# A nanobody against a helix and a strand edge

The surface our binder covers is one face of a helix and the edge of a neighbouring β-strand. It belongs to a nuclear transport factor 2 family protein from Microbispora rosea, and the binder is a nanobody. Every structure and binding effect here is a model prediction, and experiments might show something different.

Here is the target: MTTDNGSTDNGSIVRQALAALIATGDVDALASSLSDDFVHHRPDGTRTKADWLADVRAALVPLAGMQVEIRHLLADGDHVMMHSRRRLPGAGPEIAVVDIWRLDDGLIAEAWEIIEPVAEATGHLTWWEPAREGGLG

And here is the starting nanobody: QVQLQESGGGLVQPGGSLRLSCAASGSISDYVLMGWYRQAPGKQRELVAAIFSNGRTIYADSVKGRFTISRDNAKNTVYLQMNSLKPEDTAVYYCTAIKYTRLGLYWGQGTQVTVSS

The two are predicted to dock like this:
């Protein structure tokens, strides 16, 4: 008998994986929440499981104390979406982030992440205009 | 606002037991995770145990089999039962929590546990 709670269970899996990483700093435990063929997408490229976990491990210290305000967490079928605002301690920049996770059999199998630095967001409104003169020189 | 108030620390002989309590403000359903860290003199804070809203638990290897984390939703309280205490368990123990709406650790003020003859 299959008792599939679907989107609600998947949302909890994602929340708990993220909370565990924050509480423990244990990237190996995070790895056990991911499928073996996990891939992580950003607009500029795709990372394998191993490369993405290396990036996460490298980020633990510089992002210590980062505030993550969850604005929305939505789950539908195999997908979970998290919309958040994140801010580094002190005078660090603020970003808006959308993370989309696809789960397969209770493991996180694929992810997409879009990061929008708040300070640059107005310039992105006109992405269709011809490129302006680059740099300061 | 998050307020976490620890109690139950004290002096105990090796092999003894203590039970720490942490009362949380608001509703315990506001928290995806609650737990305990400790910091011994001259050392970094380390995770001891954590409990998720669904009852799942995490323990540091050094305390597995000796410590048990639990919670009482009606009292907004998380407990750490510490058995078979050793001198190396001596530390300030901090209650910690992560809210559903904000990923980041909140901290209590700490309670001292001292294990010595």
């Amino acid at each position: 008998m299959t008792t599939d709670n679907g989107s609600t269970d998947n949302g909890s899996i994602v929340r708990q994986a993220l909370a565990a990483l924050i509480a423990t700093g244990d990237v190996d435990a995070l790895a056990s929440s991911l499928s073996d063929d996990f891939v992580h997408h950003r607009p500029d490229g795709t990372r394998t499981k191993a490369d993405w976990l290396a990036d996460v491990r490298a980020a633990l210290v510089p992002l210590a104390g980062m505030q993550v305000e969850i604005r929305h967490l939505l789950a539908d079928g195999d997908h979970v979406m998290m919309h958040s605002r994140r801010r580094l301690p002190g005078a660090g920049p603020e970003i808006a982030v959308v993370d989309i996770w696809r789960l397969d059999d209770g493991l996180i199998a694929e992810a997409w992440e879009i990061i929008e630095p708040v300070a640059e967001a107005t310039g992105h409104l006109t992405w269709w205009e011809p490129a302006r003169e680059g740099g300061l020189g | 606002q998050v307020q976490l108030q620890e109690s139950g620390g004290g002096l105990v002989q090796p092999g003894g037991s203590l039970r720490l309590s942490c009362a949380a403000s608001g509703s315990i359903s506001d928290y995806v995770l609650m737990g305990w860290y400790r910091q011994a003199p001259g050392k970094q804070r380390e995770l001891v145990a954590a409990i998720f809203s669904n009852g799942r638990t995490i323990y540091a290897d050094s305390v597995k089999g000796r410590f048990t984390i639990s919670r009482d939703n009606a009292k907004n309280t998380v407990y750490l039962q510490m058995n078979s205490l050793k001198p190396e368990d001596t530390a300030v123990y901090y209650c910690t929590a992560i809210k559903y709406t904000r990923l980041g650790l909140y901290w209590g003020q700490g309670t001292q546990v001292t294990v010595s003859s």

Numbering runs sequentially along each chain, without an antibody scheme. The target's helix presents Arg15, Gln16 and a largely nonpolar stretch from Leu18 to Thr24, and its strand runs from Gln67 to Ile70. The binder's CDR1, CDR2 and framework meet the helix, while CDR3 reaches both helix and strand. Each step mutates the best binder so far, which we call the incumbent.

## Across helix and strand

We begin with Phe52→Asn, Arg102→Glu, Leu103→Lys and Leu105→Lys. Phe52 covers target Gln16 and Ala20, Arg102 leans on target Gln67, and Leu105 grazes target Ile22. Leu103 nestles among the target's Leu18, Ile22, Val68 and Ile70, with a backbone hydrogen bond to Val68.

As a result of these mutations, much predicted affinity is lost. The model cannot place the variant reliably. A charge in that greasy pocket is probably costly, but we cannot apportion blame.

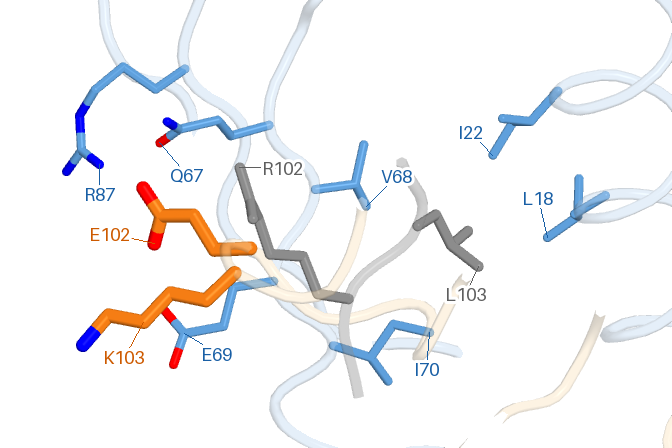
Leu103→Lys and Arg102→Glu laid onto the incumbent's pose near target Leu18, Ile22 and Gln67 to Ile70, with old side chains gray, new ones orange and target residues blue. The close-ups each come from a single predicted structure, whose polar contacts are dashed; the discussion ignores those that don't recur across predictions.

Step two is Asn54→Ser, at a CDR2 residue that hydrogen-bonds to target Gln16. The variant is predicted to bind less strongly than the incumbent. Serine only brushes Gln16, and is presumably too short to keep the bond.

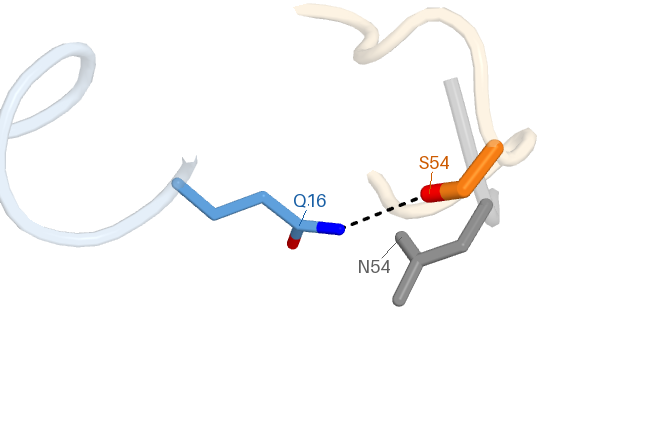
Asn54→Ser beside target Gln16.

Now take Phe52→Asn alone, replacing the ring over target Gln16 and Ala20. Here, modelled binding suffers badly. No dependable pose emerges, which suggests that this patch needs nonpolar cover. This mutation could by itself account for the first result.

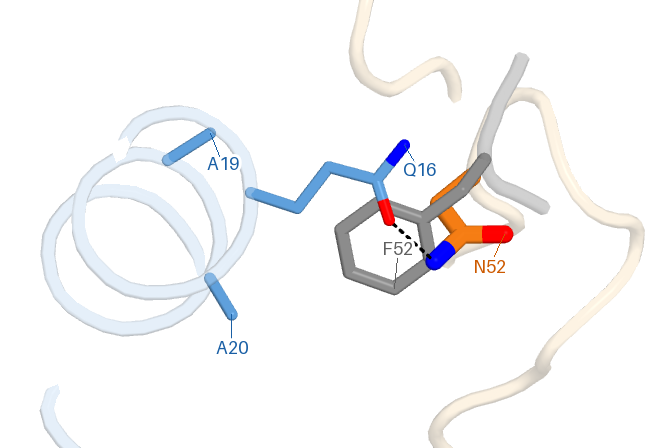
Phe52→Asn near target Gln16, Ala19 and Ala20.

Step four combines Ile58→Phe, Thr101→Ile, Leu103→Lys and Leu105→Phe. Ile58 rests on target Thr24, and Thr101 pairs backbone to backbone with target Ile70. Leu103 occupies its pocket, and Leu105 skims target Ile22.

With these mutations, predicted affinity falls steeply, and the pose is uncertain. Lysine at 103 is again a suspect, though it is not isolated.

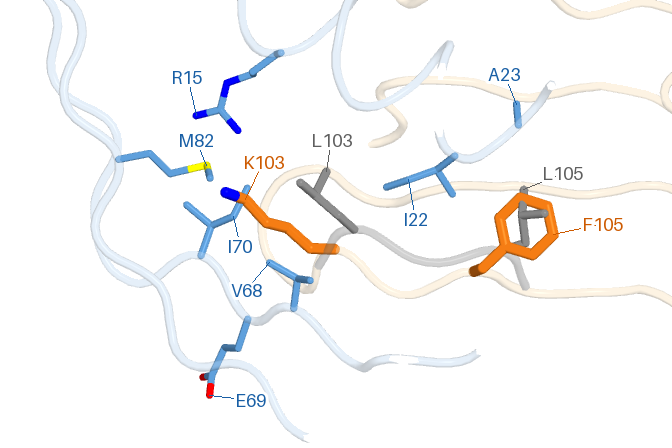
Leu103→Lys and Leu105→Phe laid onto the incumbent's pose near target Ile22, Ala23, Val68 and Ile70.

Next come Leu33→Thr, Phe52→Trp, Ile58→Leu and Tyr100→Phe. All the old residues touch the target's helix: Leu33 at Ala19 and Ala23, Phe52 at Gln16 and Ala20, and Ile58 at Thr24. Tyr100 lies against target Arg15 and bonds to it through the backbone.

We assess binding, and the variant is predicted to bind far less strongly than the incumbent. With no trustworthy pose, the cause stays open, though even modest changes of shape may add up.

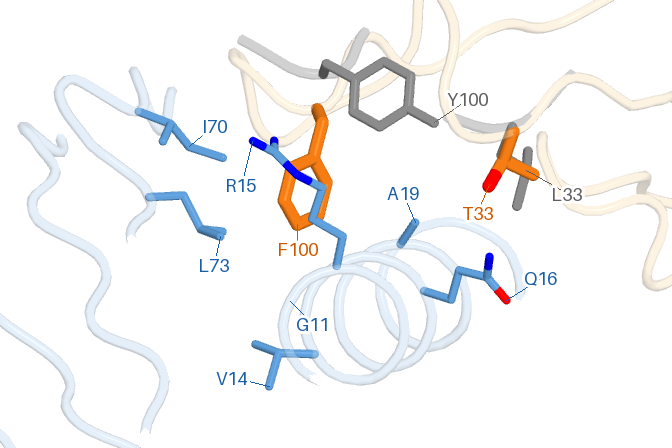
Tyr100→Phe and Leu33→Thr laid onto the incumbent's pose near target Arg15, Gln16 and Ala19.

Step six makes Asn54→Ser, Ile58→Ser, Thr101→Tyr and Arg102→Val, at residues that meet target Gln16, Thr24, Ile70 and Gln67 respectively. For this set, computed binding suffers. The model settles on no clear arrangement. Serine at 54 has already been costly alone and may contribute here.

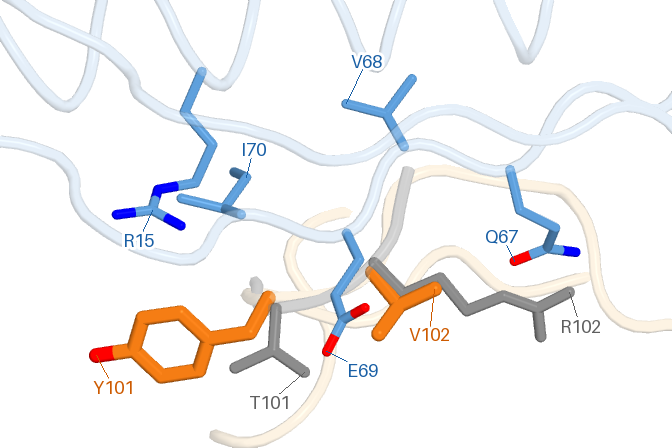
Thr101→Tyr and Arg102→Val near target Arg15 and Gln67 to Ile70.

## Along the strand edge

Now Arg102→Val comes by itself, where arginine leans on target Gln67. As a result, predicted affinity is gained, and this variant becomes the incumbent. Valine touches both Gln67 and Glu69 of the target. Its β-branched side chain favors an extended backbone, which may steady the strand pairing on either side. Notice that the previous combination concealed this benefit.

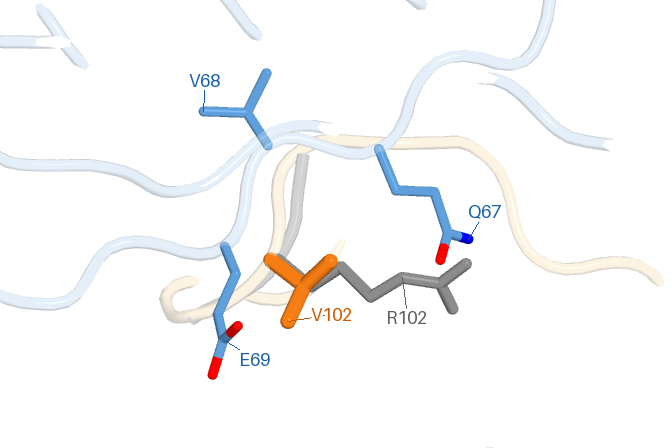
Arg102→Val beside target Gln67, Val68 and Glu69.

Next door, we try Leu103→Val. In the new incumbent, leucine contacts target Leu18 and Ile70 and keeps its backbone bond to target Val68. The variant is expected to bind much less strongly than the incumbent. It has no convincing pose, and valine probably cannot reach far enough into the pocket.

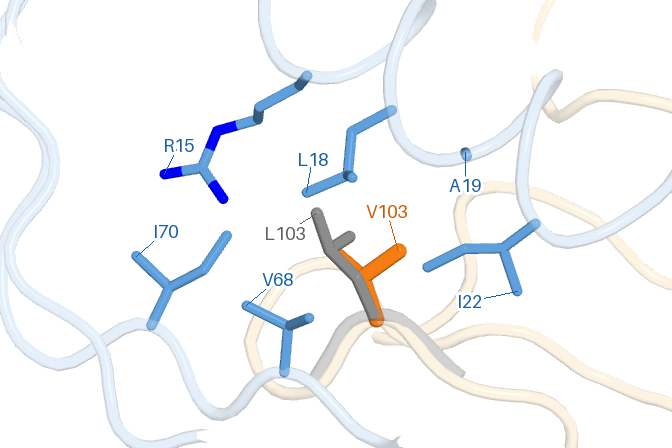
Leu103→Val among target Leu18, Ile22, Val68 and Ile70.

Leu103→Phe puts a larger side chain between the same target residues, Leu18 and Ile70. On this mutation, predicted binding suffers. Yet the backbone bond survives, and the ring also touches target Arg15, Ala19, Ile22 and Val68. The pocket seems sized for leucine, so extra contact may come with crowding.

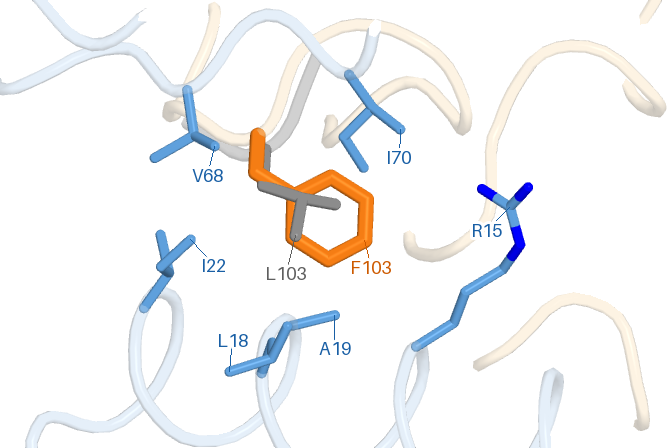
Leu103→Phe among target Arg15, Leu18, Ala19, Ile22, Val68 and Ile70.

## Where CDR3 meets the helix

Tyr100→Asn changes the residue that lies against target Arg15 and bonds to it through the backbone. With this mutation, modelled affinity is gained, and we carry it forward. Both Arg15 interactions persist, and the binder's Val32 now reaches target Gln16. The ring appears dispensable, and removing it may let CDR1 settle closer.

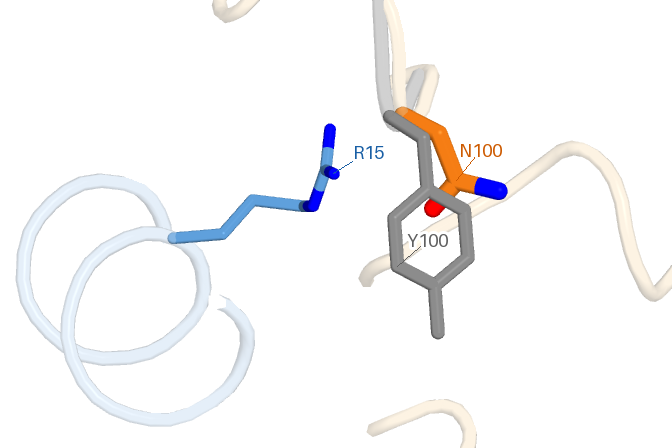
Tyr100→Asn beside target Arg15.

Step eleven is Leu105→Phe, where leucine lightly touches target Ile22, Ala23 and Gln67. The variant is predicted to bind far less strongly than the incumbent. The ring presses on target Ile22 and Ala23, and the binder's Leu103 regains contact with Ile22. Those contacts do not explain the loss.

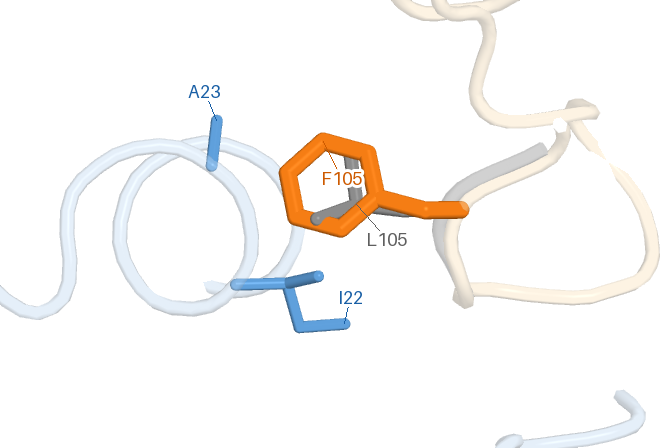
Leu105→Phe beside target Ile22 and Ala23.

Gly104→Arg adds a side chain where glycine just skirts target Ile22, Met66 and Gln67. In the model, binding is essentially unaffected, so the incumbent stays. Arginine lies along target Gln67, and Leu103 again reaches target Ile22. There seems to be room for a long side chain, but little reward.

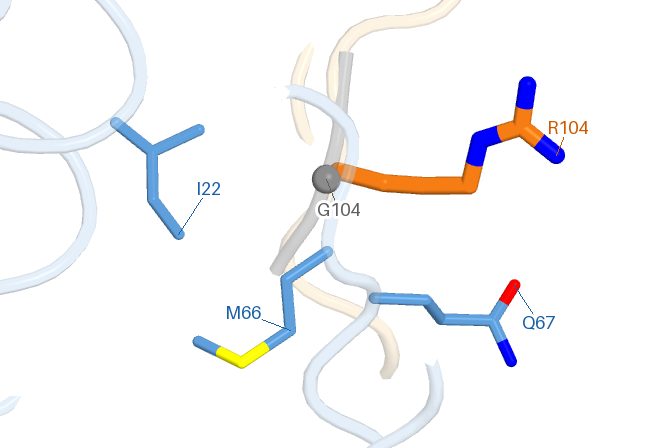
Gly104→Arg near target Ile22, Met66 and Gln67.

Then comes Ile98→Phe, at a residue seated on target Ala19 and Ile22. As a result, a great deal of predicted affinity is lost. The model finds no reliable placement, perhaps because the rigid ring has no room against the helix.

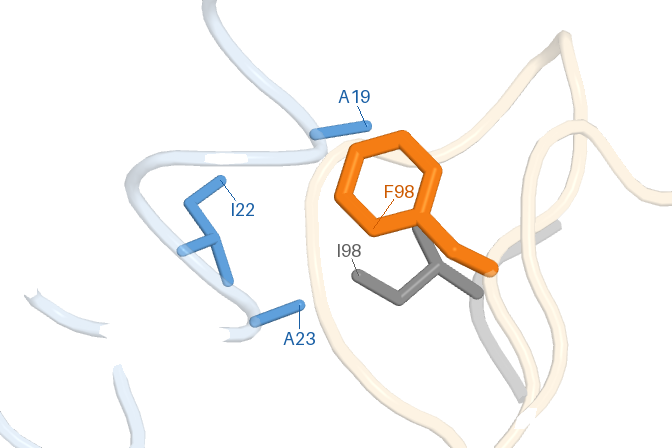
Ile98→Phe near target Ala19, Ile22 and Ala23.

## Around the target's Arg15 and Gln16

Back in CDR2, Ser53→Ala removes a hydroxyl from a residue that only brushes target Gln16. The variant is predicted to bind about as strongly as the incumbent, which we keep. Alanine makes no lasting contact, so serine apparently contributes little in this setting.

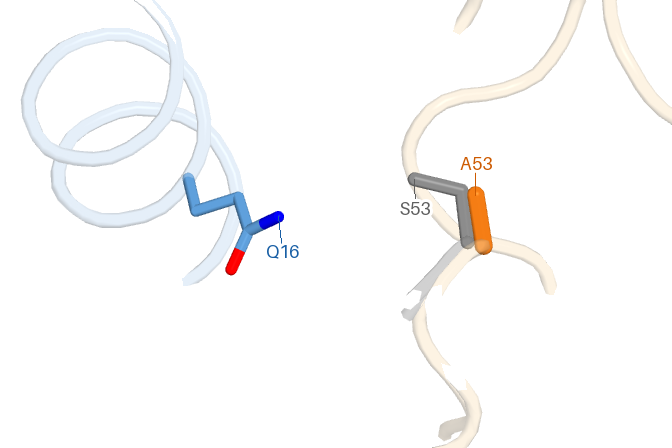
Ser53→Ala near target Gln16.

Phe52→Ser revisits the ring over target Gln16 and Ala20. With this change, computed binding suffers heavily. Serine has no persistent contact with the target. As with asparagine, a small polar side chain probably leaves this patch uncovered.

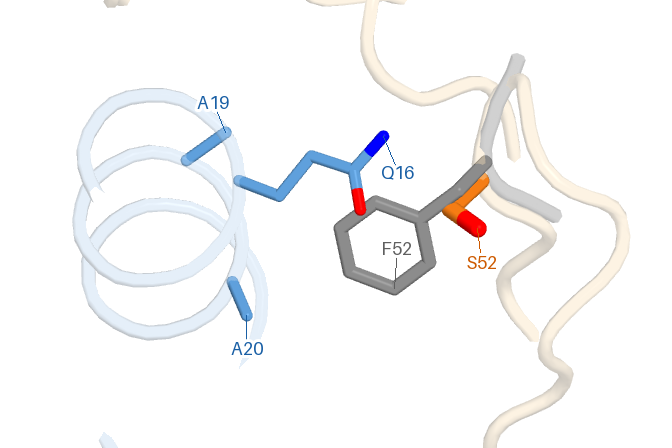
Phe52→Ser near target Gln16, Ala19 and Ala20.

Step sixteen combines Met34→Leu, Phe52→Leu, Lys99→Thr and Gly104→Arg. Met34 and Lys99 make no regular contact with the target. Phe52 covers target Gln16 and Ala20, and Gly104 skirts target Ile22, Met66 and Gln67.

As a result of these mutations, predicted affinity is gained, and all four enter the incumbent. Leu34 and Thr99 remain out of contact, Leu52 only grazes target Gln16, and Arg104 lies along target Gln67. The binder's Leu33, Asn54 and Leu103 gain contact with target Ala19, Gln16 and Ile22 respectively, while Val102 lets go of target Glu69.

No single mutation earns the credit, and Arg104 alone was neutral. Leucine may keep enough nonpolar bulk at 52 to support its neighbours, even with little direct contact.

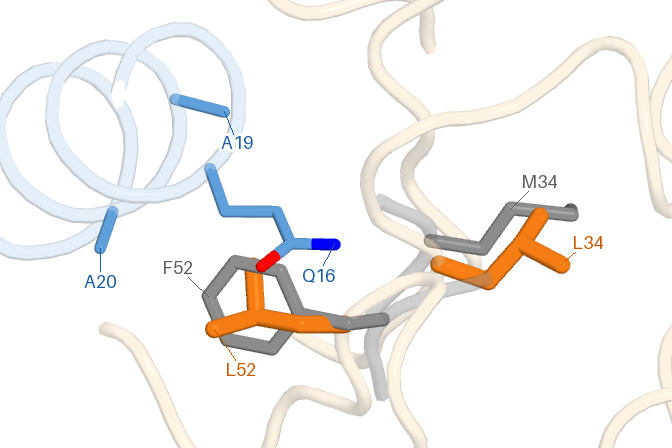
Phe52→Leu and Met34→Leu, with target Gln16, Ala19 and Ala20.

Now consider Ser53→Asn, Arg56→Gly, Asn100→Arg and Leu105→Phe. In this incumbent, Ser53 hydrogen-bonds to target Gln16, Arg56 brushes target Ala20, Asn100 engages target Arg15, and Leu105 rests on target Ala23.

The variant is predicted to bind much less strongly than the incumbent. Asn53 loses the hydrogen bond, Gly56 is out of contact, and Phe105 meets target Ile22 and Ala23. Arg100 keeps the backbone bond but brings its positive charge close to target Arg15. The binder's Val32 and Leu33 also lose target Gln16 and Ala19 respectively. Repulsion is a plausible contributor, although Phe105 was already very costly alone.

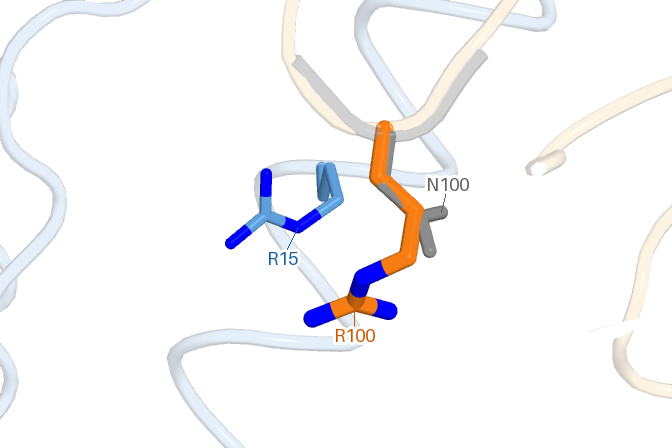
Asn100→Arg beside target Arg15.

## What this surface asks of a binder

The best design comes from step sixteen and is predicted to bind far better than the start, with a confidently modelled interface. It carries Met34→Leu, Phe52→Leu, Lys99→Thr, Tyr100→Asn, Arg102→Val and Gly104→Arg.

Its sequence is: QVQLQESGGGLVQPGGSLRLSCAASGSISDYVLLGWYRQAPGKQRELVAAILSNGRTIYADSVKGRFTISRDNAKNTVYLQMNSLKPEDTAVYYCTAITNTVLRLYWGQGTQVTVSS

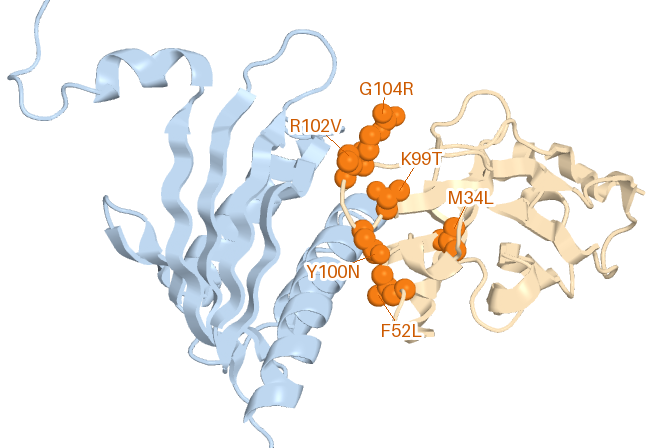
The final complex, with the target pale blue, the binder pale orange and side chains that differ from the start as orange spheres.

Along the target's strand, the predictions favor backbone pairing from binder positions 101 and 103 to target Ile70 and Val68, with valine between them at 102. They favor leucine at 103, in the pocket between helix and strand, over both valine and phenylalanine.

On the target's helix, they favor aliphatic side chains of moderate size. The binder's Val32, Leu33, Ile98 and Leu105 cover the target from Ala19 to Ala23, while Leu47 and Ile58 meet target Thr24. Binder Tyr37 bonds to the backbone of target Ala23. Several of these positions were never tested alone. At the polar end, the predictions favor asparagine at 54 for target Gln16 and at 100 for target Arg15, with a substantial nonpolar residue at 52.

They argue against small polar residues at 52 and against phenylalanine at 98, 103 or 105. Positive charge at 100 or 103 also looks risky, though that evidence comes only from combinations. Above all, the predictions favor side chains that fit this surface over those that simply touch more of it.